Recognition of NHL repeat containing 4 by a minibinder

A tryptophan on a strand near the start of the chain is the most distinctive residue of this site on NHL repeat containing 4, from Boreoeutheria. Other strands supply mostly small and aliphatic side chains, and the loops add two glutamates and an arginine.

Target sequence: MLGLEGPCWVGPGPDGGLAVSEEFGDVWLFGSACQPLGSLGVLKGHAFGNPAGVCTDVEGSVIVADEQGRRVTLFPRAREPVCLVSEGLGRPLGVACAPQGQLVVADAGDGCIKVYQYHSEPA

Starting binder, 67 residues: RRMLAAQPPLNKEEGALLIAVFEEDGERGAIIVYEDGSMREYPENDPELSEELREEVERLFEFAKNR

Modelled complex:
């Protein structure tokens, strides 16, 4: 789809689009027609170490696991990024959000799945 | 054990939120986290895995190999 040879993480982006994590790089957003929308690093002024897993919550916010940075960060549509988890992570590889507001993180450093609560209230 | 990759499934109809694949002592397996909060570990060829989830697990192992 994207023509890349190296590893990249792909997940749902806002509005039916895609989010692509580039190994040791940025997270790129694409619209539903595959049109480029920019990157989280540029649009939000965020420095990633090694972005890995990505997902999008029901509000359209992008959630990124940063393997090297050892944190999981929420990127809302029109607000500043919010760090959801910054302690207790060894190597977060994967991330998913449950419909009821649980954040699920696959931590390869500890070899386990970690579950957190974050704000799940409707907008 | 060595976790190789973890991603949400492409198909959400099985109720899975996240699939993590791992290798331990040369044997492959997966942990699947479900929308109801339950988690279950499956060896690579577990007959209890649906064909759809097994395909997702295989895709993740292939992804990890290309890193």
């Amino acid at each position: 789809m994207l023509g890349l040879e190296g590893p990249c993480w792909v997940g749902p982006g806002p509005d039916g689009g895609l989010a692509v994590s580039e190994e040791f790089g940025d997270v790129w957003l694409f619209g539903s027609a595959c049109q480029p929308l920019g990157s989280l690093g540029v649009l939000k002024g965020h420095a990633f170490g090694n972005p890995a897993g990505v997902c999008t919550d029901v509000e359209g916010s992008v959630i990124v696991a940063d393997e090297q940075g050892r944190r999981v960060t929420l990127f809302p549509r029109a607000r500043e990024p919010v760090c959801l988890v910054s302690e207790g992570l060894g190597r977060p590889l994967g991330v998913a959000c449950a419909p009821q507001g649980q954040l699920v993180v696959a931590d390869a450093g500890d070899g386990c799945i970690k579950v957190y609560q974050y704000h799940s209230e409707p907008a | 054990r060595r976790m190789l990759a973890a991603q949400p499934p492409l198909n959400k109809e099985e109720g899975a939120l996240l699939i993590a694949v791992f290798e331990e002592d040369g044997e492959r397996g997966a942990i699947i986290v479900y929308e109801d909060g339950s988690m279950r570990e499956y060896p690579e060829n577990d007959p209890e895995l649906s064909e759809e989830l097994r395909e997702e697990v295989e895709r993740l192992f292939e992804f990890a190999k290309n890193r």

At the outset, binder Gln7, Phe63 and Arg67 gather around that tryptophan, target Trp9. Binder Met3 lies among target Leu93, Ala106, Asp107, Ala108, Gly111 and Cys112, while the binder's strands cover a patch that includes target Ala96, Val104 and Ile113. All structures here are predicted, and every binding outcome is computed from them rather than measured.

1. The predicted verdict on F63L is inconsequential, and the starting design is retained. Phe63, on the binder's helix, rests against target Cys8 and Trp9. Leucine keeps only the Trp9 contact, and binder Ala5 now meets that ring too. An aromatic side chain therefore seems dispensable at position 63.

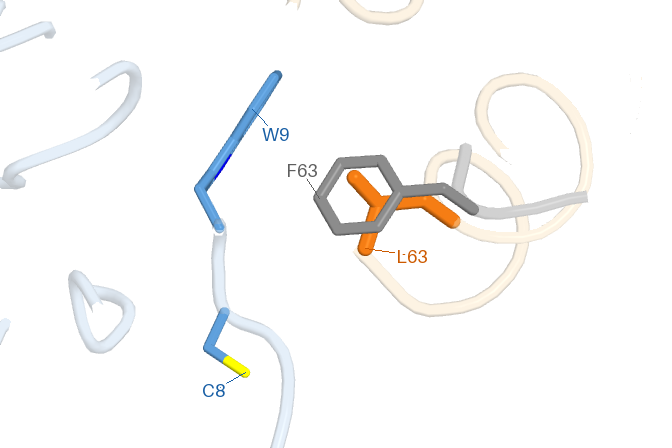
F63L is shown beside target Cys8 and Trp9, with the old side chain gray, the new one orange and the target's residues blue. Throughout, dashed lines are the polar contacts of just the one model drawn; a bond that most other predictions lack is treated as absent in the text.

2. With V33L, the binder likely ranks below the best design so far. Val33, on the binder's third strand, spans target Val104 and Ile113, whereas leucine holds only Val104. New contacts from binder Pro8 to target Ala96 and binder Leu18 to target Ile113 do not make up the difference. Since valine and leucine are both nonpolar, shape is the probable cause.

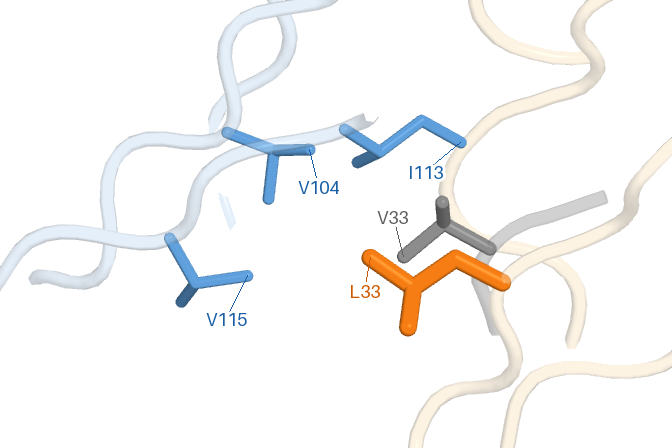
V33L is shown with target Val104, Ile113 and Val115.

3. The computed binding outcome for L18V, compared with the best design so far, is a large loss. Leu18, on the binder's second strand, sits against target Ala96; with valine, the binder cannot be placed reliably. The shorter, β-branched side chain may fail to reach a surface where alanine offers only a methyl group.

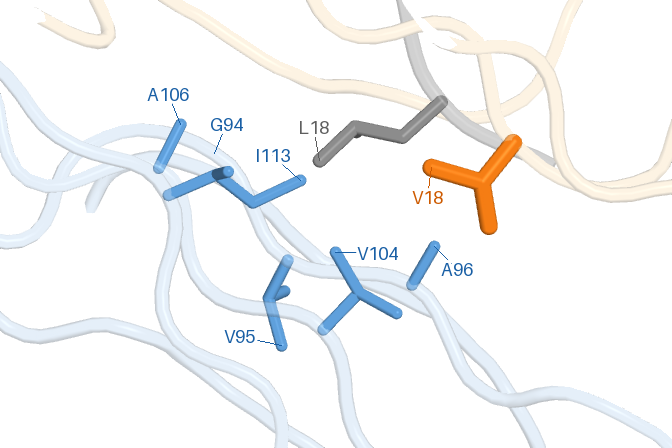
L18V is shown among target Gly94, Val95, Ala96, Val104, Ala106 and Ile113.

4. M3V/A20I/V33L is predicted to destabilize the complex severely. Beforehand, binder Met3 reaches from a loop into its pocket, Ala20 on the second strand grazes target Ala106 and Ile113, and binder Val33 covers target Val104 and Ile113. Afterward, no dependable arrangement emerges. Valine may underfill the pocket and isoleucine may crowd the sheet, adding to the cost already seen for V33L, but their shares cannot be separated.

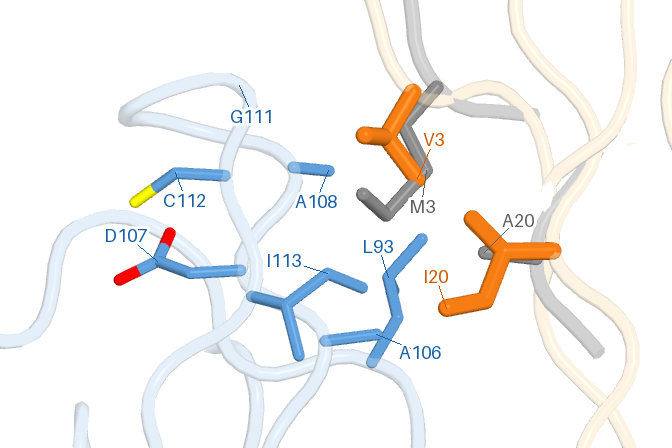
M3V and A20I are shown with target residues including Leu93, Ala106, Cys112 and Ile113.

5. For A6L, the modelled verdict is strongly detrimental. Ala6, on the binder's first strand, only brushes target Trp9, Leu93, Gly94 and Ala106, and the leucine variant has no well-defined position on the target. Light contact need not mean spare room: a space that accepts a methyl group may be too tight for leucine.

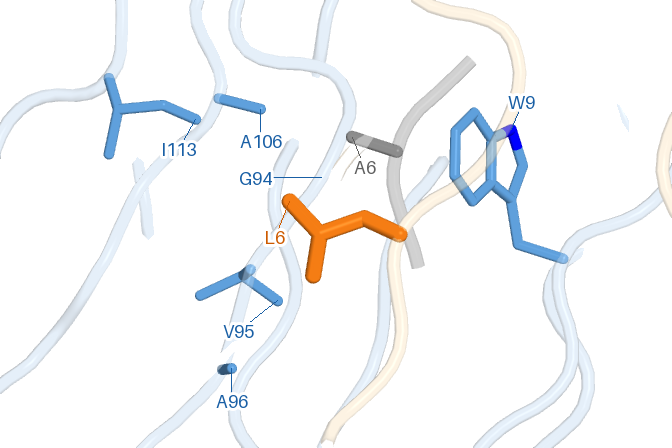
A6L is shown with target residues including Trp9, Gly94, Ala96 and Ala106.

6. With M3Y/A5S/M39K, the binder is expected to rank below the best design so far. Of methionine's six partners, binder Tyr3 keeps only target Ala108 and Gly111. Binder Ser5 remains at the margin of contact, and Lys39, on the binder's fourth strand, still meets target Ile113. Poorer filling of the pocket is a plausible cause, although a charge beside a nonpolar patch could also contribute.

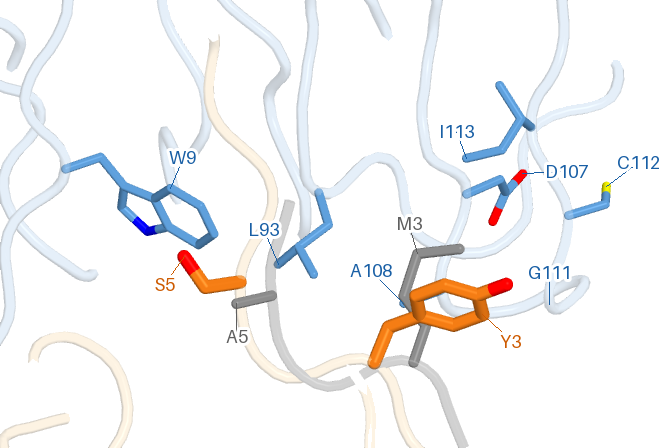
M3Y and A5S are shown with target residues including Trp9, Leu93, Ala108 and Gly111.

7. Against the best design so far, the predicted binding outcome for M3K/L4A/L18G is a large loss. Binder Met3 had filled its pocket, with binder Leu4 skimming target Leu93 and binder Leu18 covering target Ala96. The variant's placement is too uncertain to assign contacts. Lysine brings charge to a largely nonpolar pocket and glycine removes a packing side chain, either of which could be costly.

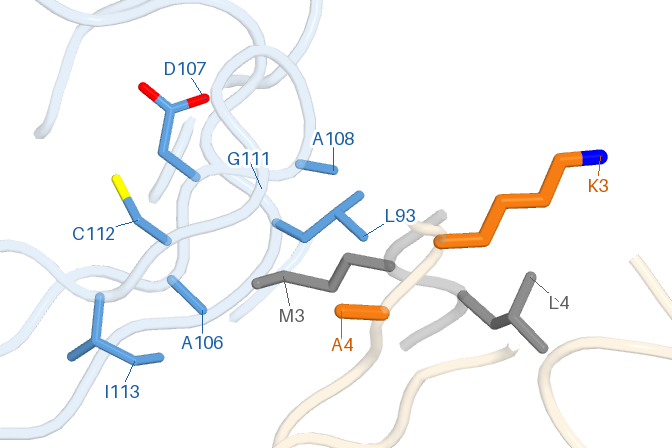
M3K and L4A are shown near target Leu93, Ala106, Asp107 and Cys112, with the variant laid onto the earlier design's pose.

8. R67Y leaves the modelled stability of the complex essentially unchanged and is not kept. The binder's terminal Arg67 lies on target Trp9 and forms salt bridges with target Glu23 and Glu67, but also approaches the positive target Arg91. Tyrosine packs against Trp9 and hydrogen-bonds to it, while binder Glu35 gains target Pro99. These contacts and the relief of repulsion may offset the lost salt bridges.

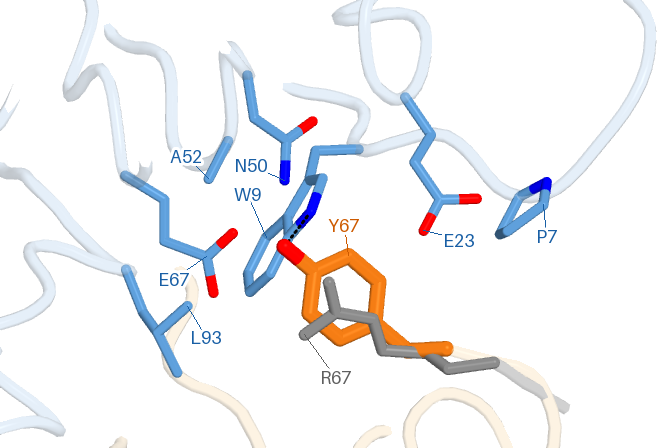
R67Y is shown with target residues including Trp9, Glu23 and Glu67.

9. The computed verdict on R40K is inconsequential, so the starting design still stands. Neither arginine nor lysine at this position on the binder's fourth strand makes lasting contact with the target. Exchanging one positive side chain for another away from the interface gives little reason for a difference.

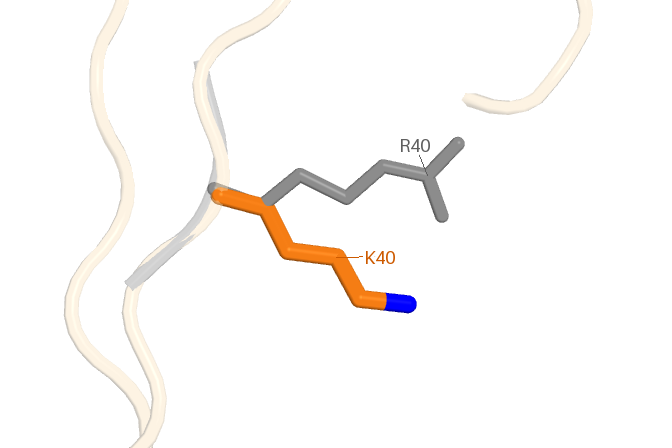
R40K is shown with no target residue near enough to be drawn.

10. With Q7W/P8Y/F63I, the binder likely falls below the best design so far. Binder Trp7 extends glutamine's contact with target Trp9 to Cys8 and Val10, and binder Tyr8 lies along target Val10, Gly11 and Pro12, where proline had only grazed target Val54 and Val95. However, binder Ile63 gives up target Cys8 and Trp9, and binder Arg67 moves away from target Glu67 and Arg91. The added aromatic bulk may disturb more than it supplies.

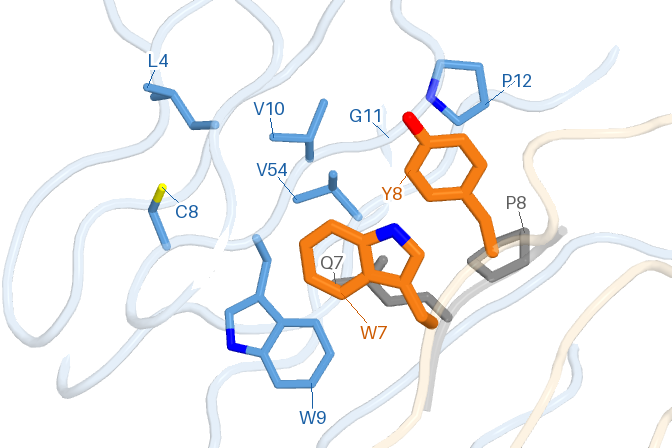
Q7W and P8Y are shown with target residues including Cys8, Trp9, Val10, Gly11 and Pro12.

11. The predicted binding outcome for A5M/L17I/V33Y, relative to the best design so far, is a gain, and all three changes are carried forward. On the binder's first strand, Met5 reaches target Trp9, whereas alanine only brushed target Leu93. Binder Ile17 trades target Cys97 for Pro99 while keeping Ala98, and binder Tyr33 adds target Val115 to Val104 and Ile113. Elsewhere, binder Leu18 gains target Val104 and Ala106 and binder Arg1 meets target Gly111, though binder Arg67 draws away from target Glu67 and Arg91. Broader nonpolar coverage probably explains the gain, but no single change can claim it.

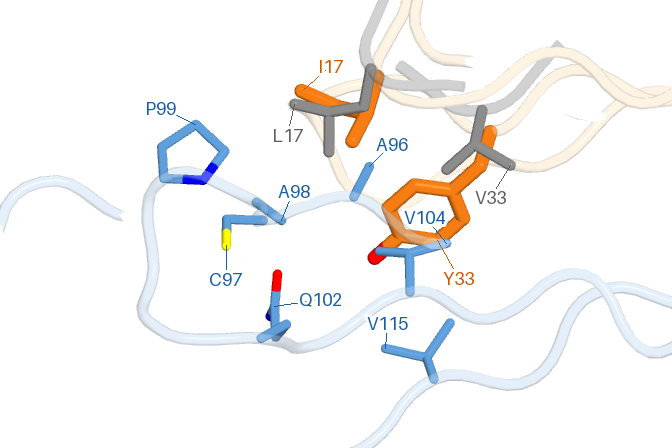
L17I and V33Y are shown with target residues including Ala98, Pro99, Val104 and Val115.

12. Q7L/Y33S/E35S is expected to destabilize the complex greatly. Before the changes, binder Gln7 lightly touches target Trp9 and Val10, binder Tyr33 covers target Val104, Ile113 and Val115, and binder Glu35 leans on target Pro99. The variant finds no convincing placement. Serine is too small and polar to replace a ring over three aliphatic side chains, a likely explanation that this trial does not isolate.

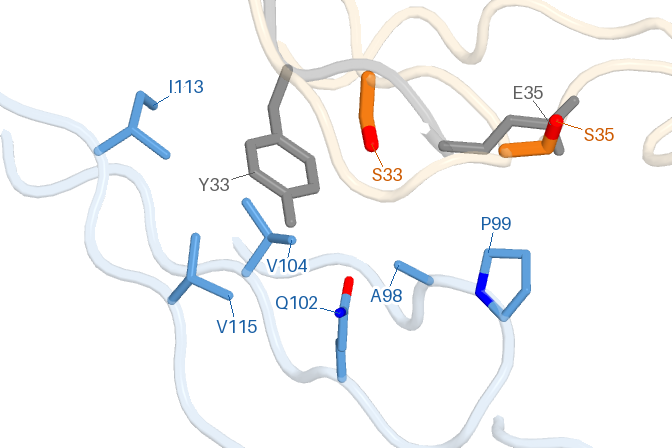
Y33S and E35S are shown with target residues including Pro99, Val104, Ile113 and Val115.

13. For the reversion I17L, the predicted verdict is inconsequential, and isoleucine stays. On the binder's second strand, leucine keeps target Ala98 and loses Pro99, while neighboring binder Leu18 picks up target Gly94. Either isomer appears adequate, which points to A5M, V33Y or both as the source of the gain in trial 11.

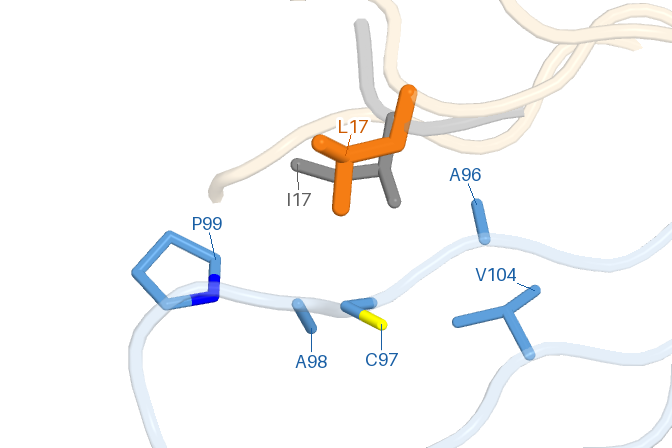
I17L is shown with target Ala96, Cys97, Ala98, Pro99 and Val104.

14. With R1D, the binder likely ranks above the best design so far, and the change is carried forward. Arginine at the binder's amino terminus had rested on target Gly111. Aspartate instead forms a salt bridge with target Arg91 and touches target Ala108. This change comes alone, and the natural inference is that a negative side chain complements the positive charge of this target loop.

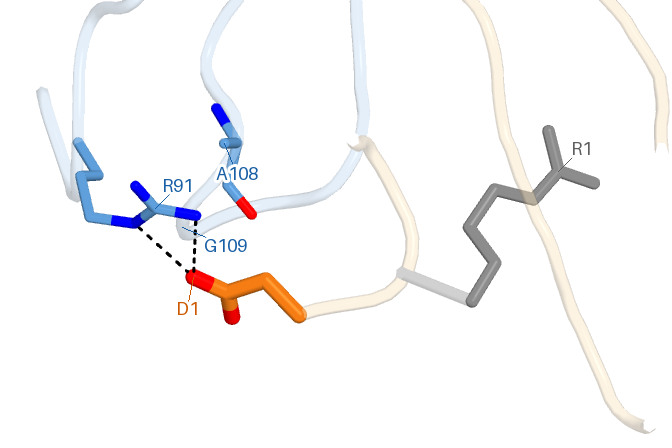
R1D is shown with target Arg91, Ala108 and Gly109, with the old binder laid onto the new pose.

15. The modelled binding outcome for M3Y, set against the best design so far, is a loss. Binder Tyr3 retains most of methionine's partners and hydrogen-bonds to the backbone of target Gly111 and Cys112, but loses target Leu93. Binder Arg2 adds a backbone hydrogen bond to target Ala108 and a contact with Gly111. Flexible methionine seems to fit this pocket better than a rigid ring, and the new hydrogen bonds may merely replace bonds to water.

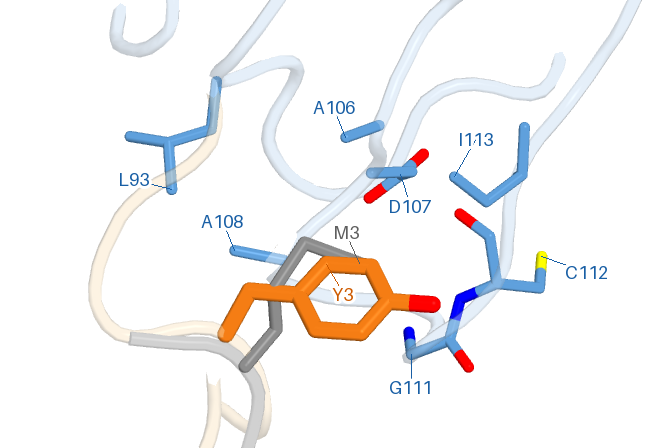
M3Y is shown with target residues including Leu93, Ala108, Gly111 and Cys112.

16. M5L/Q7H/R67M is computed to destabilize the complex. Binder Leu5 and His7 both preserve contact with target Trp9, and histidine adds a hydrogen bond to the backbone of target Val10. In the best design so far, binder Arg67 lies on Trp9 and again pairs with target Glu67, close to target Arg91; methionine exchanges all this for target Pro7. Since R67Y shed the salt bridge harmlessly, altered packing around Trp9 may matter more, but the cause is unresolved.

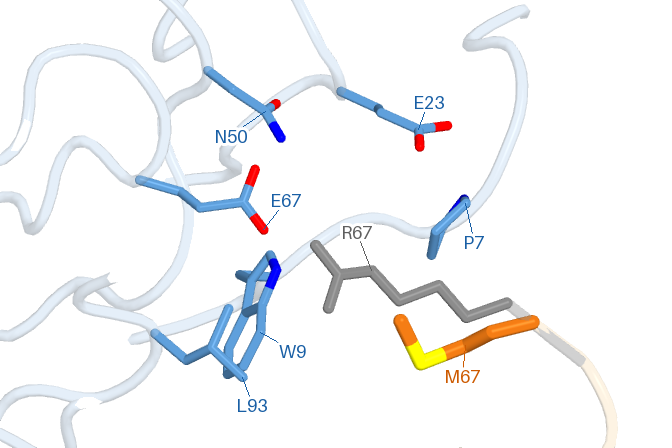
R67M is shown with target residues including Pro7, Trp9, Glu23 and Glu67.

17. The predicted verdict on I17W is detrimental. Binder Trp17 adds target Ala96, Cys97 and Val104 to isoleucine's partners, Ala98 and Pro99, but the whole binder shifts. Binder Met3 loses target Asp107 and Ala108, binder Met5 leaves target Trp9 for Leu93 and Gly94, and binder Gln7 meets target Gly53. The large ring apparently gains local contact by displacing well-seated residues elsewhere.

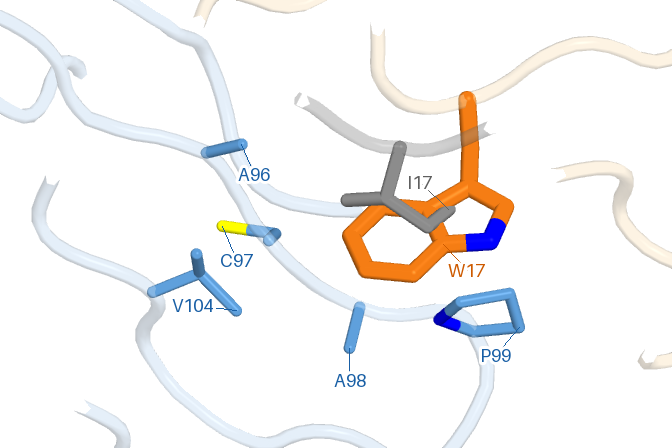
I17W is shown with target Ala96, Cys97, Ala98, Pro99 and Val104.

18. With F22Y/F63I/R67K, the binder likely ranks alongside the best design so far, and the changes are not kept. Binder position 22 makes no persistent contact in either form, and binder Ile63 loses a faint touch on target Cys8. Binder Lys67 only grazes target Pro7, giving up arginine's contacts with target Trp9 and Glu67 and its proximity to target Arg91. The contacts do not fully explain this tolerance, which suggests that the binder's tail contributes little overall.

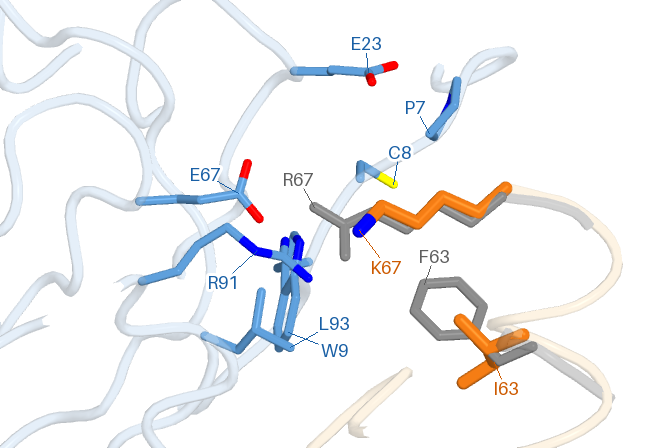
R67K and F63I are shown with target residues including Pro7, Cys8, Trp9, Glu67 and Arg91.

The best design overall is that of trial 14. It carries R1D/A5M/L17I/V33Y, has a confidently modelled interface and is predicted to bind far better than the starting design.

Final sequence: DRMLMAQPPLNKEEGAILIAVFEEDGERGAIIYYEDGSMREYPENDPELSEELREEVERLFEFAKNR

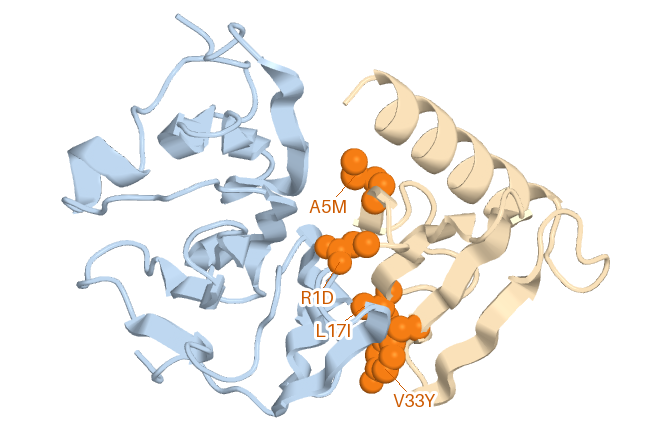
The whole final complex is shown with the target pale blue, the binder pale orange and the side chains that differ from the start as orange spheres.

For this target, the predictions favor a closely fitted nonpolar face with a complementary charge at its edge. Binder position 3 suits methionine, in the pocket bounded by target Leu93, Ala108 and Cys112. Binder position 18 needs the reach of leucine over target Ala96, Val104 and Ala106, position 6 suits the small alanine, and position 17 accepts leucine or isoleucine. Binder Met5 on target Trp9 and binder Tyr33 across target Val104, Ile113 and Val115 are favored as a pair, with binder Ile31 and Met39 also covering Ile113. Aspartate at binder position 1 matches target Arg91, while binder positions 40, 63 and 67 tolerate some substitution. The predictions argue against shortening binder Leu18, placing leucine at positions 6 or 33, and fitting large rings into positions 3 or 17, even when those rings make new contacts.